# Designing a nanobody against arsenate reductase

The target is an arsenate reductase from a Saprospirales bacterium.

Target sequence: MNKIFYLSTCDTCKRILKEVQPNESIDLQDIKKLHITAAELDAIHEMVGGSYEDLMNKRARIYKLEGLKEKCLTEDNIKGWILKEYSMLKRPLAIIDGEVFTGNSKVTVADLKAKLSK

The binder is a 126-residue nanobody, and both chains are numbered sequentially.

Starting sequence: QVQLQESGGGLVQAGGSLRLSCAASGNTFDIKNMGWYRQAPGKERELVASITSVGKPFYADSVKGRFTISRDNAKNTVYLQMNSLKPEDTAVYYCAASTRVGTGKGGLTLRAVAYWGQGTQVTVSS

This is the structural model for those sequences.
Amino acid sequence: MNKIFYLSTCDTCKRILKEVQPNESIDLQDIKKLHITAAELDAIHEMVGGSYEDLMNKRARIYKLEGLKEKCLTEDNIKGWILKEYSMLKRPLAIIDGEVFTGNSKVTVADLKAKLSK
Amino acid sequence: QVQLQESGGGLVQAGGSLRLSCAASGNTFDIKNMGWYRQAPGKERELVASITSVGKPFYADSVKGRFTISRDNAKNTVYLQMNSLKPEDTAVYYCAASTRVGTGKGGLTLRAVAYWGQGTQVTVSS
Repeated sequence: MNKIFYLSTCDTCKRILKEVQPNESIDLQDIKKLHITAAELDAIHEMVGGSYEDLMNKRARIYKLEGLKEKCLTEDNIKGWILKEYSMLKRPLAIIDGEVFTGNSKVTVADLKAKLSK
Repeated sequence: QVQLQESGGGLVQAGGSLRLSCAASGNTFDIKNMGWYRQAPGKERELVASITSVGKPFYADSVKGRFTISRDNAKNTVYLQMNSLKPEDTAVYYCAASTRVGTGKGGLTLRAVAYWGQGTQVTVSS
């Protein structure tokens, strides 16, 4: 799987995609048009080896509106929220040659760019 | 603050084995991925192996099949079993840990390393 999940309405995602310049072999998937599937999320979670919380966008409006910070969410609850609400997926989310790059930190973006430059 | 302490380095004949250990102490709560880098004289520091908090390993091509990384989360300790050692494996081996996931190379790219050990010398004689 050589894919980048992104959000087309997110200026930060668009800026990052221009910066890292993925080539034609990389599948760019706009999560607003086609959200991540349960199978895809489970595979990425297994590769990352952490919690589903590590893949959650805690800055999403729905996170605050539903009071999720104050709730004791199980792993199944967190997965359910990410699958239900595309805005809850941390993005960009890249899988390149079996390596996962998650989020918009300068460290992650630099490492993704380096990976894509080979 | 986290401190990483390596042990198990030394001198060994080619074809031999060594087992490195690295214990993390201090505020280890935020550690995500752990692993090993090495640096030979005049060379750049390179990733040898990394392991996630759930035990998923990543290996450099030069060590696949010869080295095995493992982790004991209860002890905050990572191990590197090094078999079939070659003179080319001679280097200072550094324990490394990250506080981020999803940065490539099993989450332990050079930019992602938050904590380094002081290093332990491994010397493989012919």

The site spans the target's helix and loop region from H45 to D54, the strand from E99 to T102, and the helix carrying D111. Initially, the binder's CDR3 backbone hydrogen-bonds along that strand, while its K32 and R111 form salt bridges with target D54 and D111, respectively.

All structures and binding outcomes here are computed, and none has been tested experimentally. Each design is made from, and compared with, the current lead, which begins as the starting sequence.

## Design 1: T109I+R111S

T109I+R111S is predicted to bind far more weakly. Binder T109 hydrogen-bonds to target D111 and binder R111 pairs with its charge; after the changes, no reliable pose emerges. Leaving that carboxylate without these partners is a plausible cause, though neither change can be blamed individually.

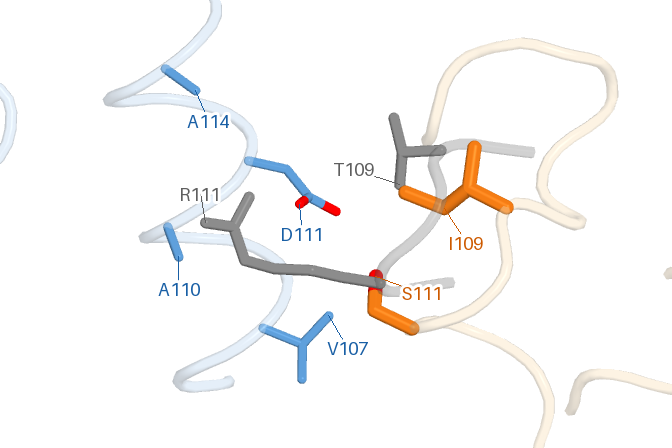
T109I+R111S near target V107, A110, D111 and A114, with old side chains gray, new ones orange and target residues blue. In every panel, a dashed line is a polar contact in that particular model; the text counts only contacts that most of the models share.

## Design 2: K105W

K105W is predicted to be severely damaging. The binder's lysine makes a backbone hydrogen bond with target E99, whereas the tryptophan design has no dependable placement. A bulky, rigid ring may fit poorly beside the strand.

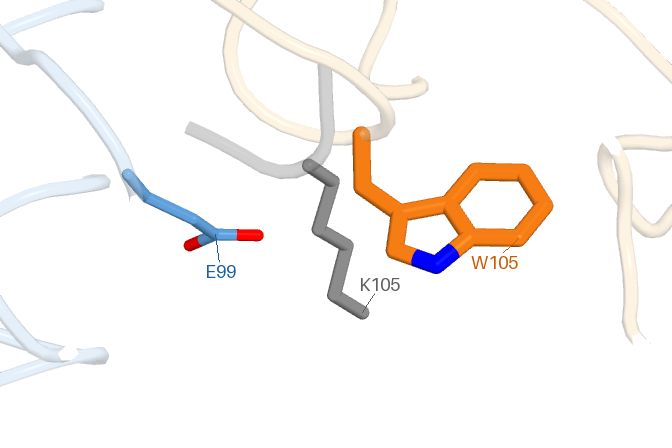
K105W beside target E99.

## Design 3: S53R

S53R is predicted to be tolerated, with no real gain. Serine and arginine alike only graze target G49, so the added charge apparently finds no partner. The lead stays.

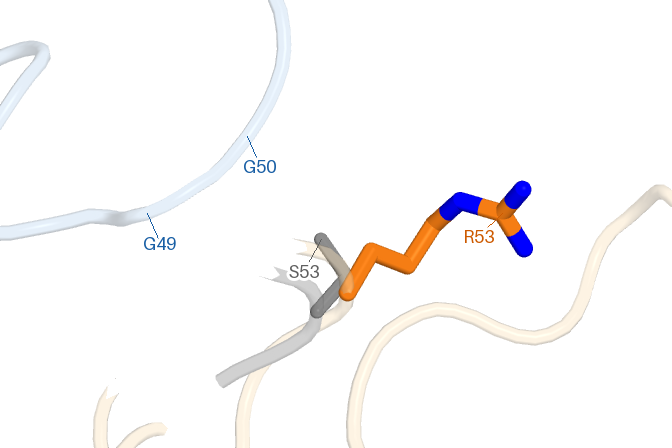
S53R near target G49 and G50.

## Design 4: G104Y

G104Y is predicted to bind more tightly and becomes the current lead. The glycine's backbone bond to target V100 gives way to a ring resting against target F101, D111 and K115. The pose shifts: binder G102 and K105 lose their strand hydrogen bonds, while binder S53 gains one to the backbone of target V48. Burying an aromatic ring between strand and helix probably outweighs the losses.

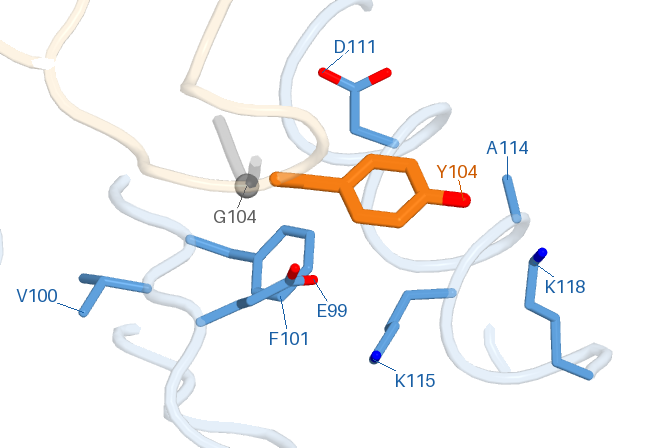
G104Y among target residues including V100, F101, D111 and K115.

## Design 5: T103R+A112E

For T103R+A112E, the prediction is much weaker binding. Binder T103 hydrogen-bonds to the backbone of target V100, and binder A112 just brushes target V107. The changed design yields no trustworthy pose. Arginine could crowd the strand, or glutamate could repel target D111; the pair cannot separate these possibilities.

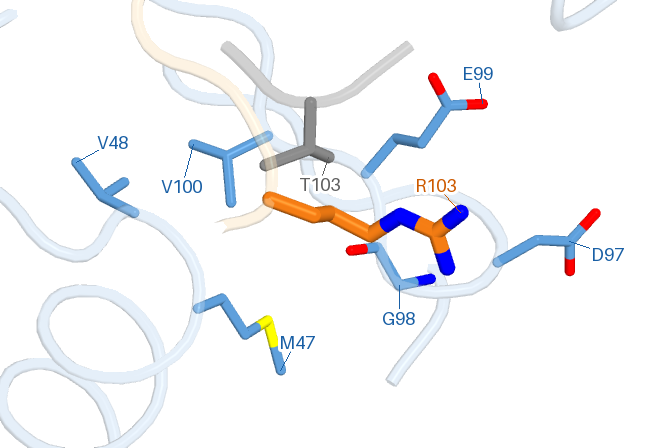
T103R, from T103R+A112E, near target M47, V48, E99 and V100.

## Design 6: A112R

A112R alone is predicted to be damaging. Unlike alanine, the arginine lies against target V107, hydrogen-bonds to target T108 and forms a salt bridge with target D111. Binder R100 loses its own contact with V107, but the contacts do not clearly explain the decline.

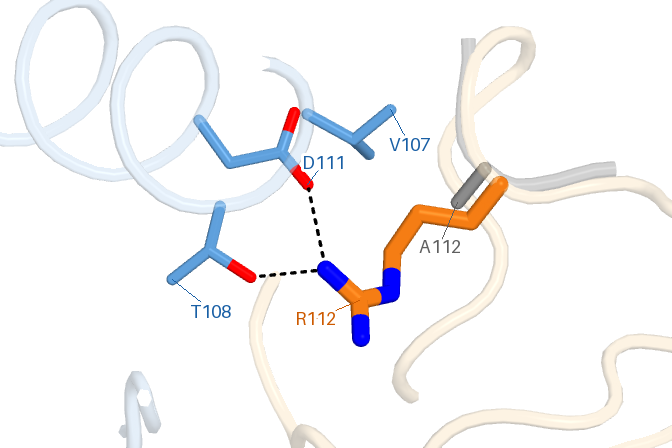
A112R beside target V107, T108 and D111.

## Design 7: Y104S

Y104S is predicted to weaken binding sharply. The ring's contacts with target F101, D111 and K115 go, and no convincing pose remains. Serine may offer neither tyrosine's surface nor the backbone freedom of the original glycine.

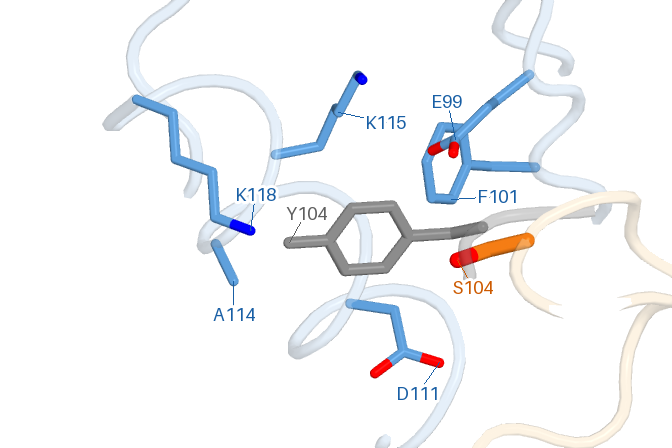
Y104S near target E99, F101, D111 and K115.

## Design 8: S53T+V101T

S53T+V101T leaves predicted binding about the same, so the lead stays. Binder position 53 loses its hydrogen bond to target V48, while binder T52 gains one to target G49. Binder T101, shaped much like valine, keeps its contacts with target V48 and D54. Gains and losses seem to balance.

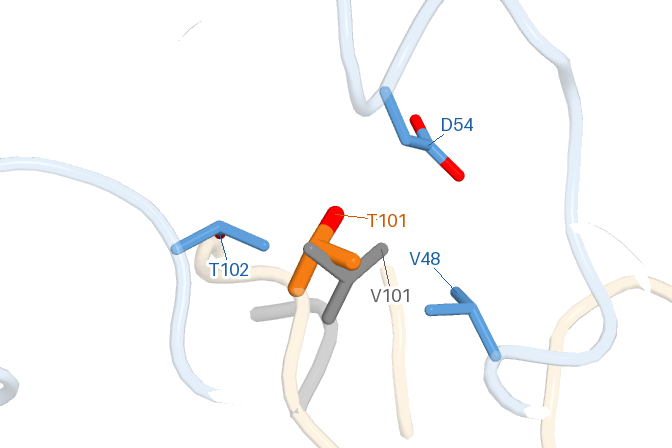
V101T, from S53T+V101T, beside target V48, D54 and T102.

## Design 9: T103Y

T103Y is predicted to be very damaging. Threonine sits close against target V100 and bonds to its backbone; with tyrosine, the binder cannot be placed reliably. As with the earlier design containing T103R, limited room is a reasonable explanation.

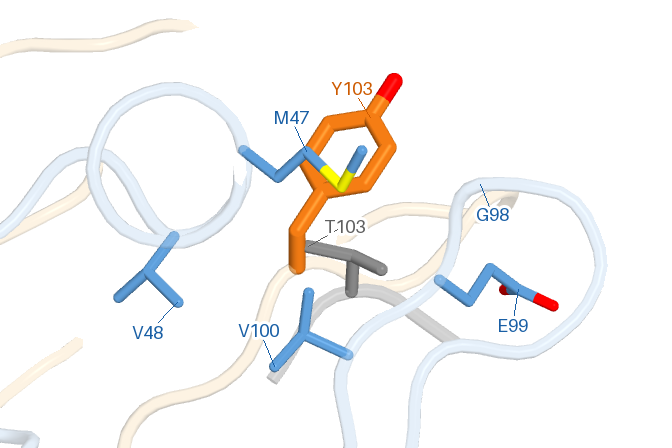
T103Y near target M47, V48, E99 and V100.

## Design 10: T103N+A112R

T103N+A112R is predicted to be advantageous, and both changes enter the current lead. Threonine bonded to target V100, whereas asparagine reaches the backbones of target M47, G98 and V100, linking helix and strand. Binder R112 again pairs with target D111. Since A112R alone is unfavorable, asparagine makes the difference in this combination, though it is never tried by itself.

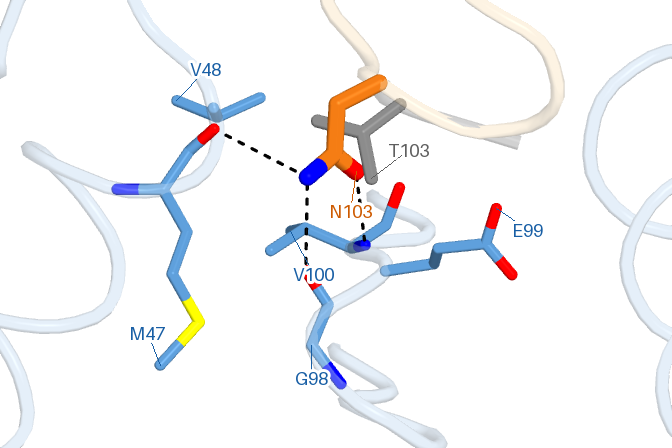
T103N, from T103N+A112R, among target M47, G98, E99 and V100.

## Design 11: K56Y

With K56Y, predicted binding weakens. The binder's lysine hydrogen-bonds to the backbone of target E46, but tyrosine makes no lasting contact. Binder T52 also lets go of target G49, and binder V54 of target G50, suggesting that lysine helps seat CDR2.

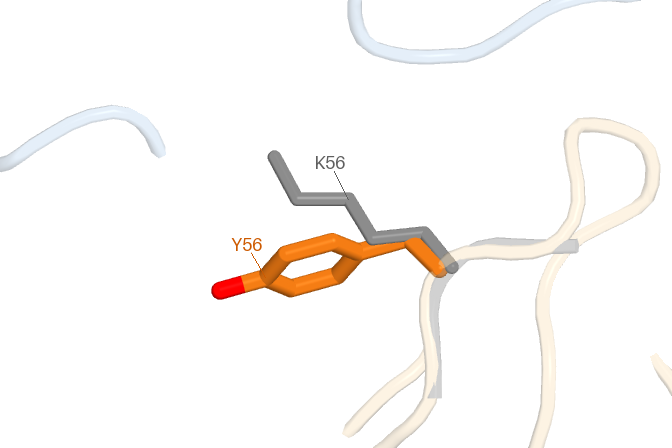
K56Y, with the old binder laid onto the new pose and no target residue close enough to draw.

## Design 12: T52N

T52N is predicted to bind more weakly. Threonine touches target G49 and bonds to its backbone; asparagine bonds to target V48 instead. Binder K56 and N103 lose their hydrogen bonds to target E46 and M47, respectively, so the new bond seems to come at the expense of nearby ones.

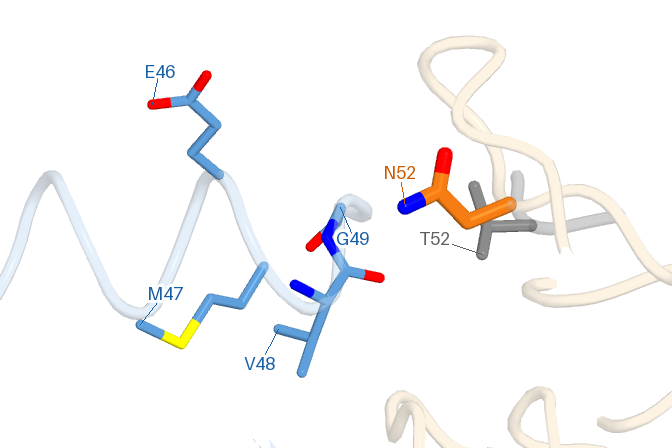
T52N near target E46, M47, V48 and G49.

## Design 13: V54R

V54R is predicted to tighten binding, making it the current lead. Arginine keeps valine's contacts with target G49 and G50, extends to target H45 and forms a salt bridge with target E46. Its backbone also bonds to that of G49. A long, positive side chain appears well matched to this acidic helix end.

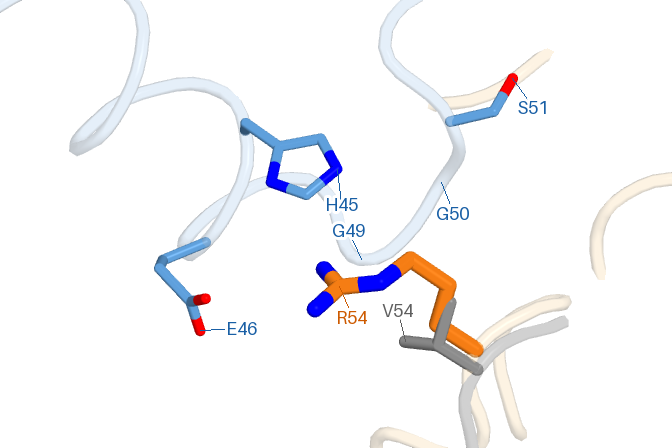
V54R beside target H45, E46, G49 and G50.

## Design 14: K56Y

On the lead carrying R54, K56Y is again predicted to be damaging. This time tyrosine hydrogen-bonds to target E46 and lies against E46 and G49, but binder V101 loses contact with target V48. Both attempts suggest that a flexible, positive lysine suits this spot better, whether or not the ring touches the target.

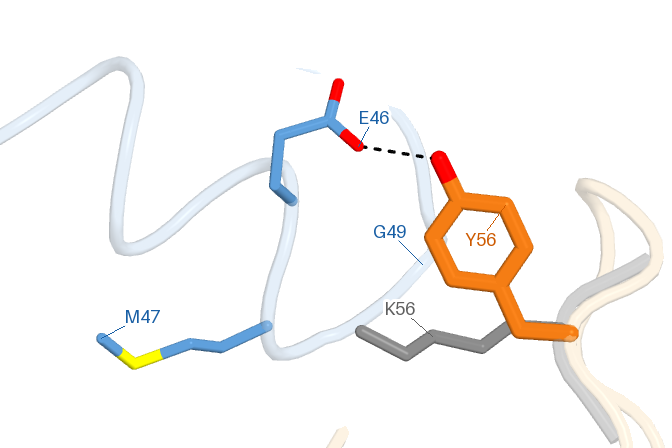
K56Y near target E46, M47 and G49.

## Design 15: K32R

K32R is predicted to be neutral and is not carried forward. Either side chain touches target D54 and forms a salt bridge with it, so the charge probably matters more than its shape.

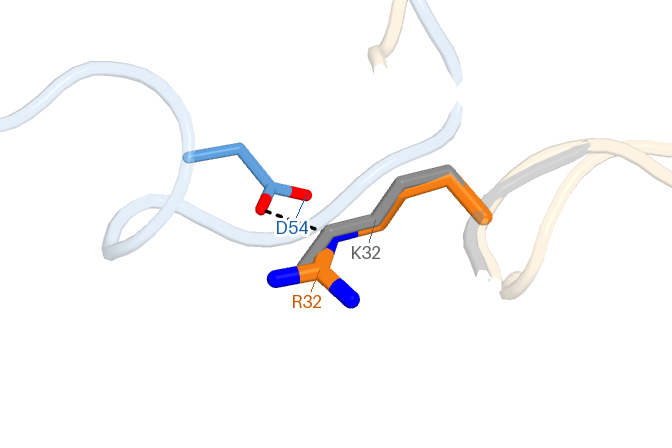
K32R beside target D54.

## Design 16: R54Y

R54Y is predicted to bind more weakly. Tyrosine preserves the backbone bond to target G49 and adds contacts with target S51 and E75, but gives up target H45 and the salt bridge to E46. Neither valine nor tyrosine matches arginine, which points to the charge pair as its likely advantage.

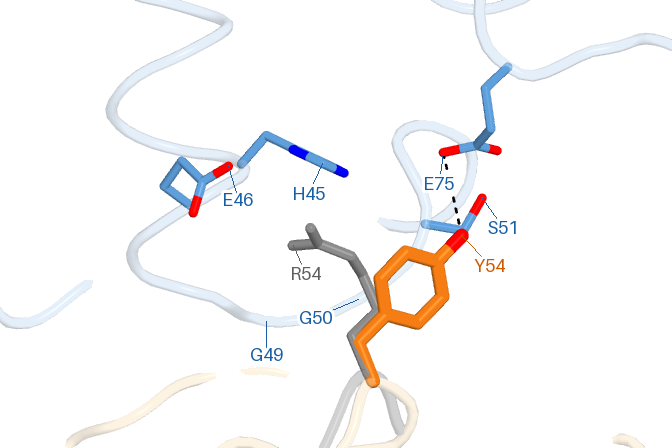
R54Y among target H45, E46, G49, S51 and E75.

## Design 17: R100E

R100E is predicted to be advantageous and joins the current lead. The binder's arginine touches and hydrogen-bonds to target S105; glutamate bonds to both target S105 and T108. A carboxylate is a good acceptor for such hydroxyls, and may also suit the partial positive charge at the start of the helix.

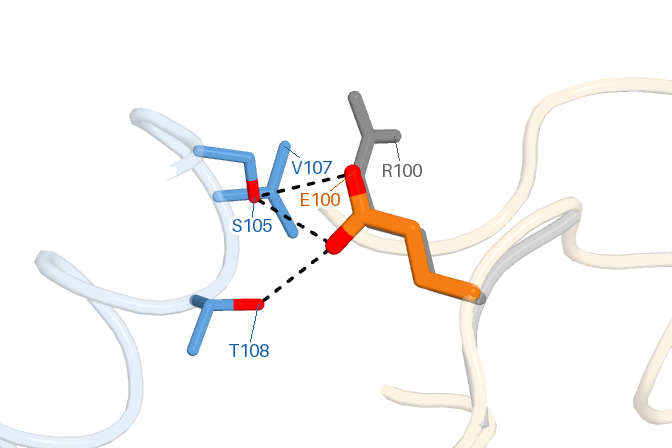
R100E beside target S105, V107 and T108.

## Design 18: N103D

N103D is predicted to be damaging. Aspartate retains the bond to target V100 but loses those to the backbones of target M47 and G98. Though similar in size to asparagine, it cannot donate side-chain hydrogen bonds to carbonyls, and it puts a negative charge beside target E99. Both effects may contribute.

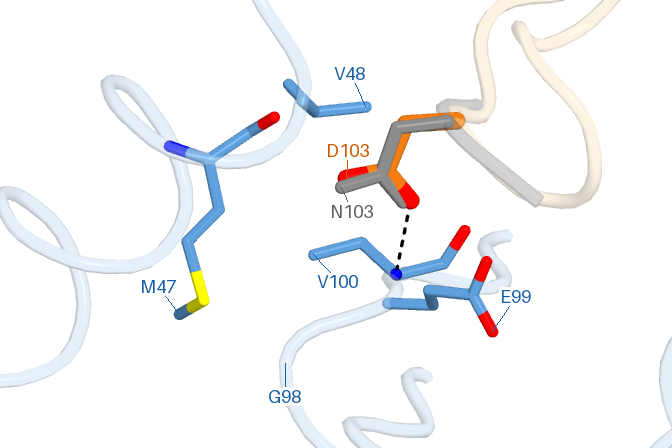
N103D near target M47, G98, E99 and V100.

## The final design

The best overall is design 17, carrying V54R+R100E+T103N+G104Y+A112R. It is predicted to bind far more tightly than the start, with a confidently modelled interface.

Final sequence: QVQLQESGGGLVQAGGSLRLSCAASGNTFDIKNMGWYRQAPGKERELVASITSRGKPFYADSVKGRFTISRDNAKNTVYLQMNSLKPEDTAVYYCAASTEVGNYKGGLTLRRVAYWGQGTQVTVSS

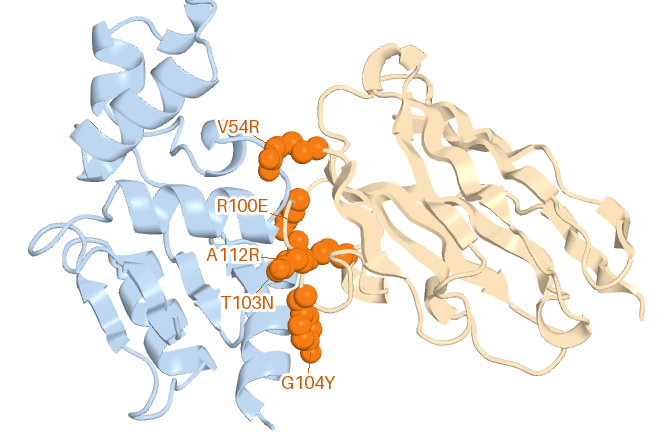
The final complex, with the target pale blue, the binder pale orange and side chains that differ from the start as orange spheres.

## What this target wants from a binder

In CDR3, the predictions favor an aromatic ring at binder position 104, against target F101 and K115, and a compact, neutral hydrogen-bond donor at 103, with asparagine reaching both helix and strand. They also favor binder E100 facing target S105 and T108, and keeping binder T109 and R111 around target D111. Binder R112 is supported only alongside N103.

In the other loops, they favor positive side chains facing acidic ones: binder R54 with target E46, and lysine or arginine at binder position 32 with target D54. Binder T52 and K56 appear to hold CDR2 against the target backbone, while binder position 53 is permissive.

The binder changes predicted to be worth avoiding are bulk or negative charge at 103, serine at 104, tryptophan at 105, asparagine at 52, tyrosine at 54 or 56, and replacing T109 and R111 together.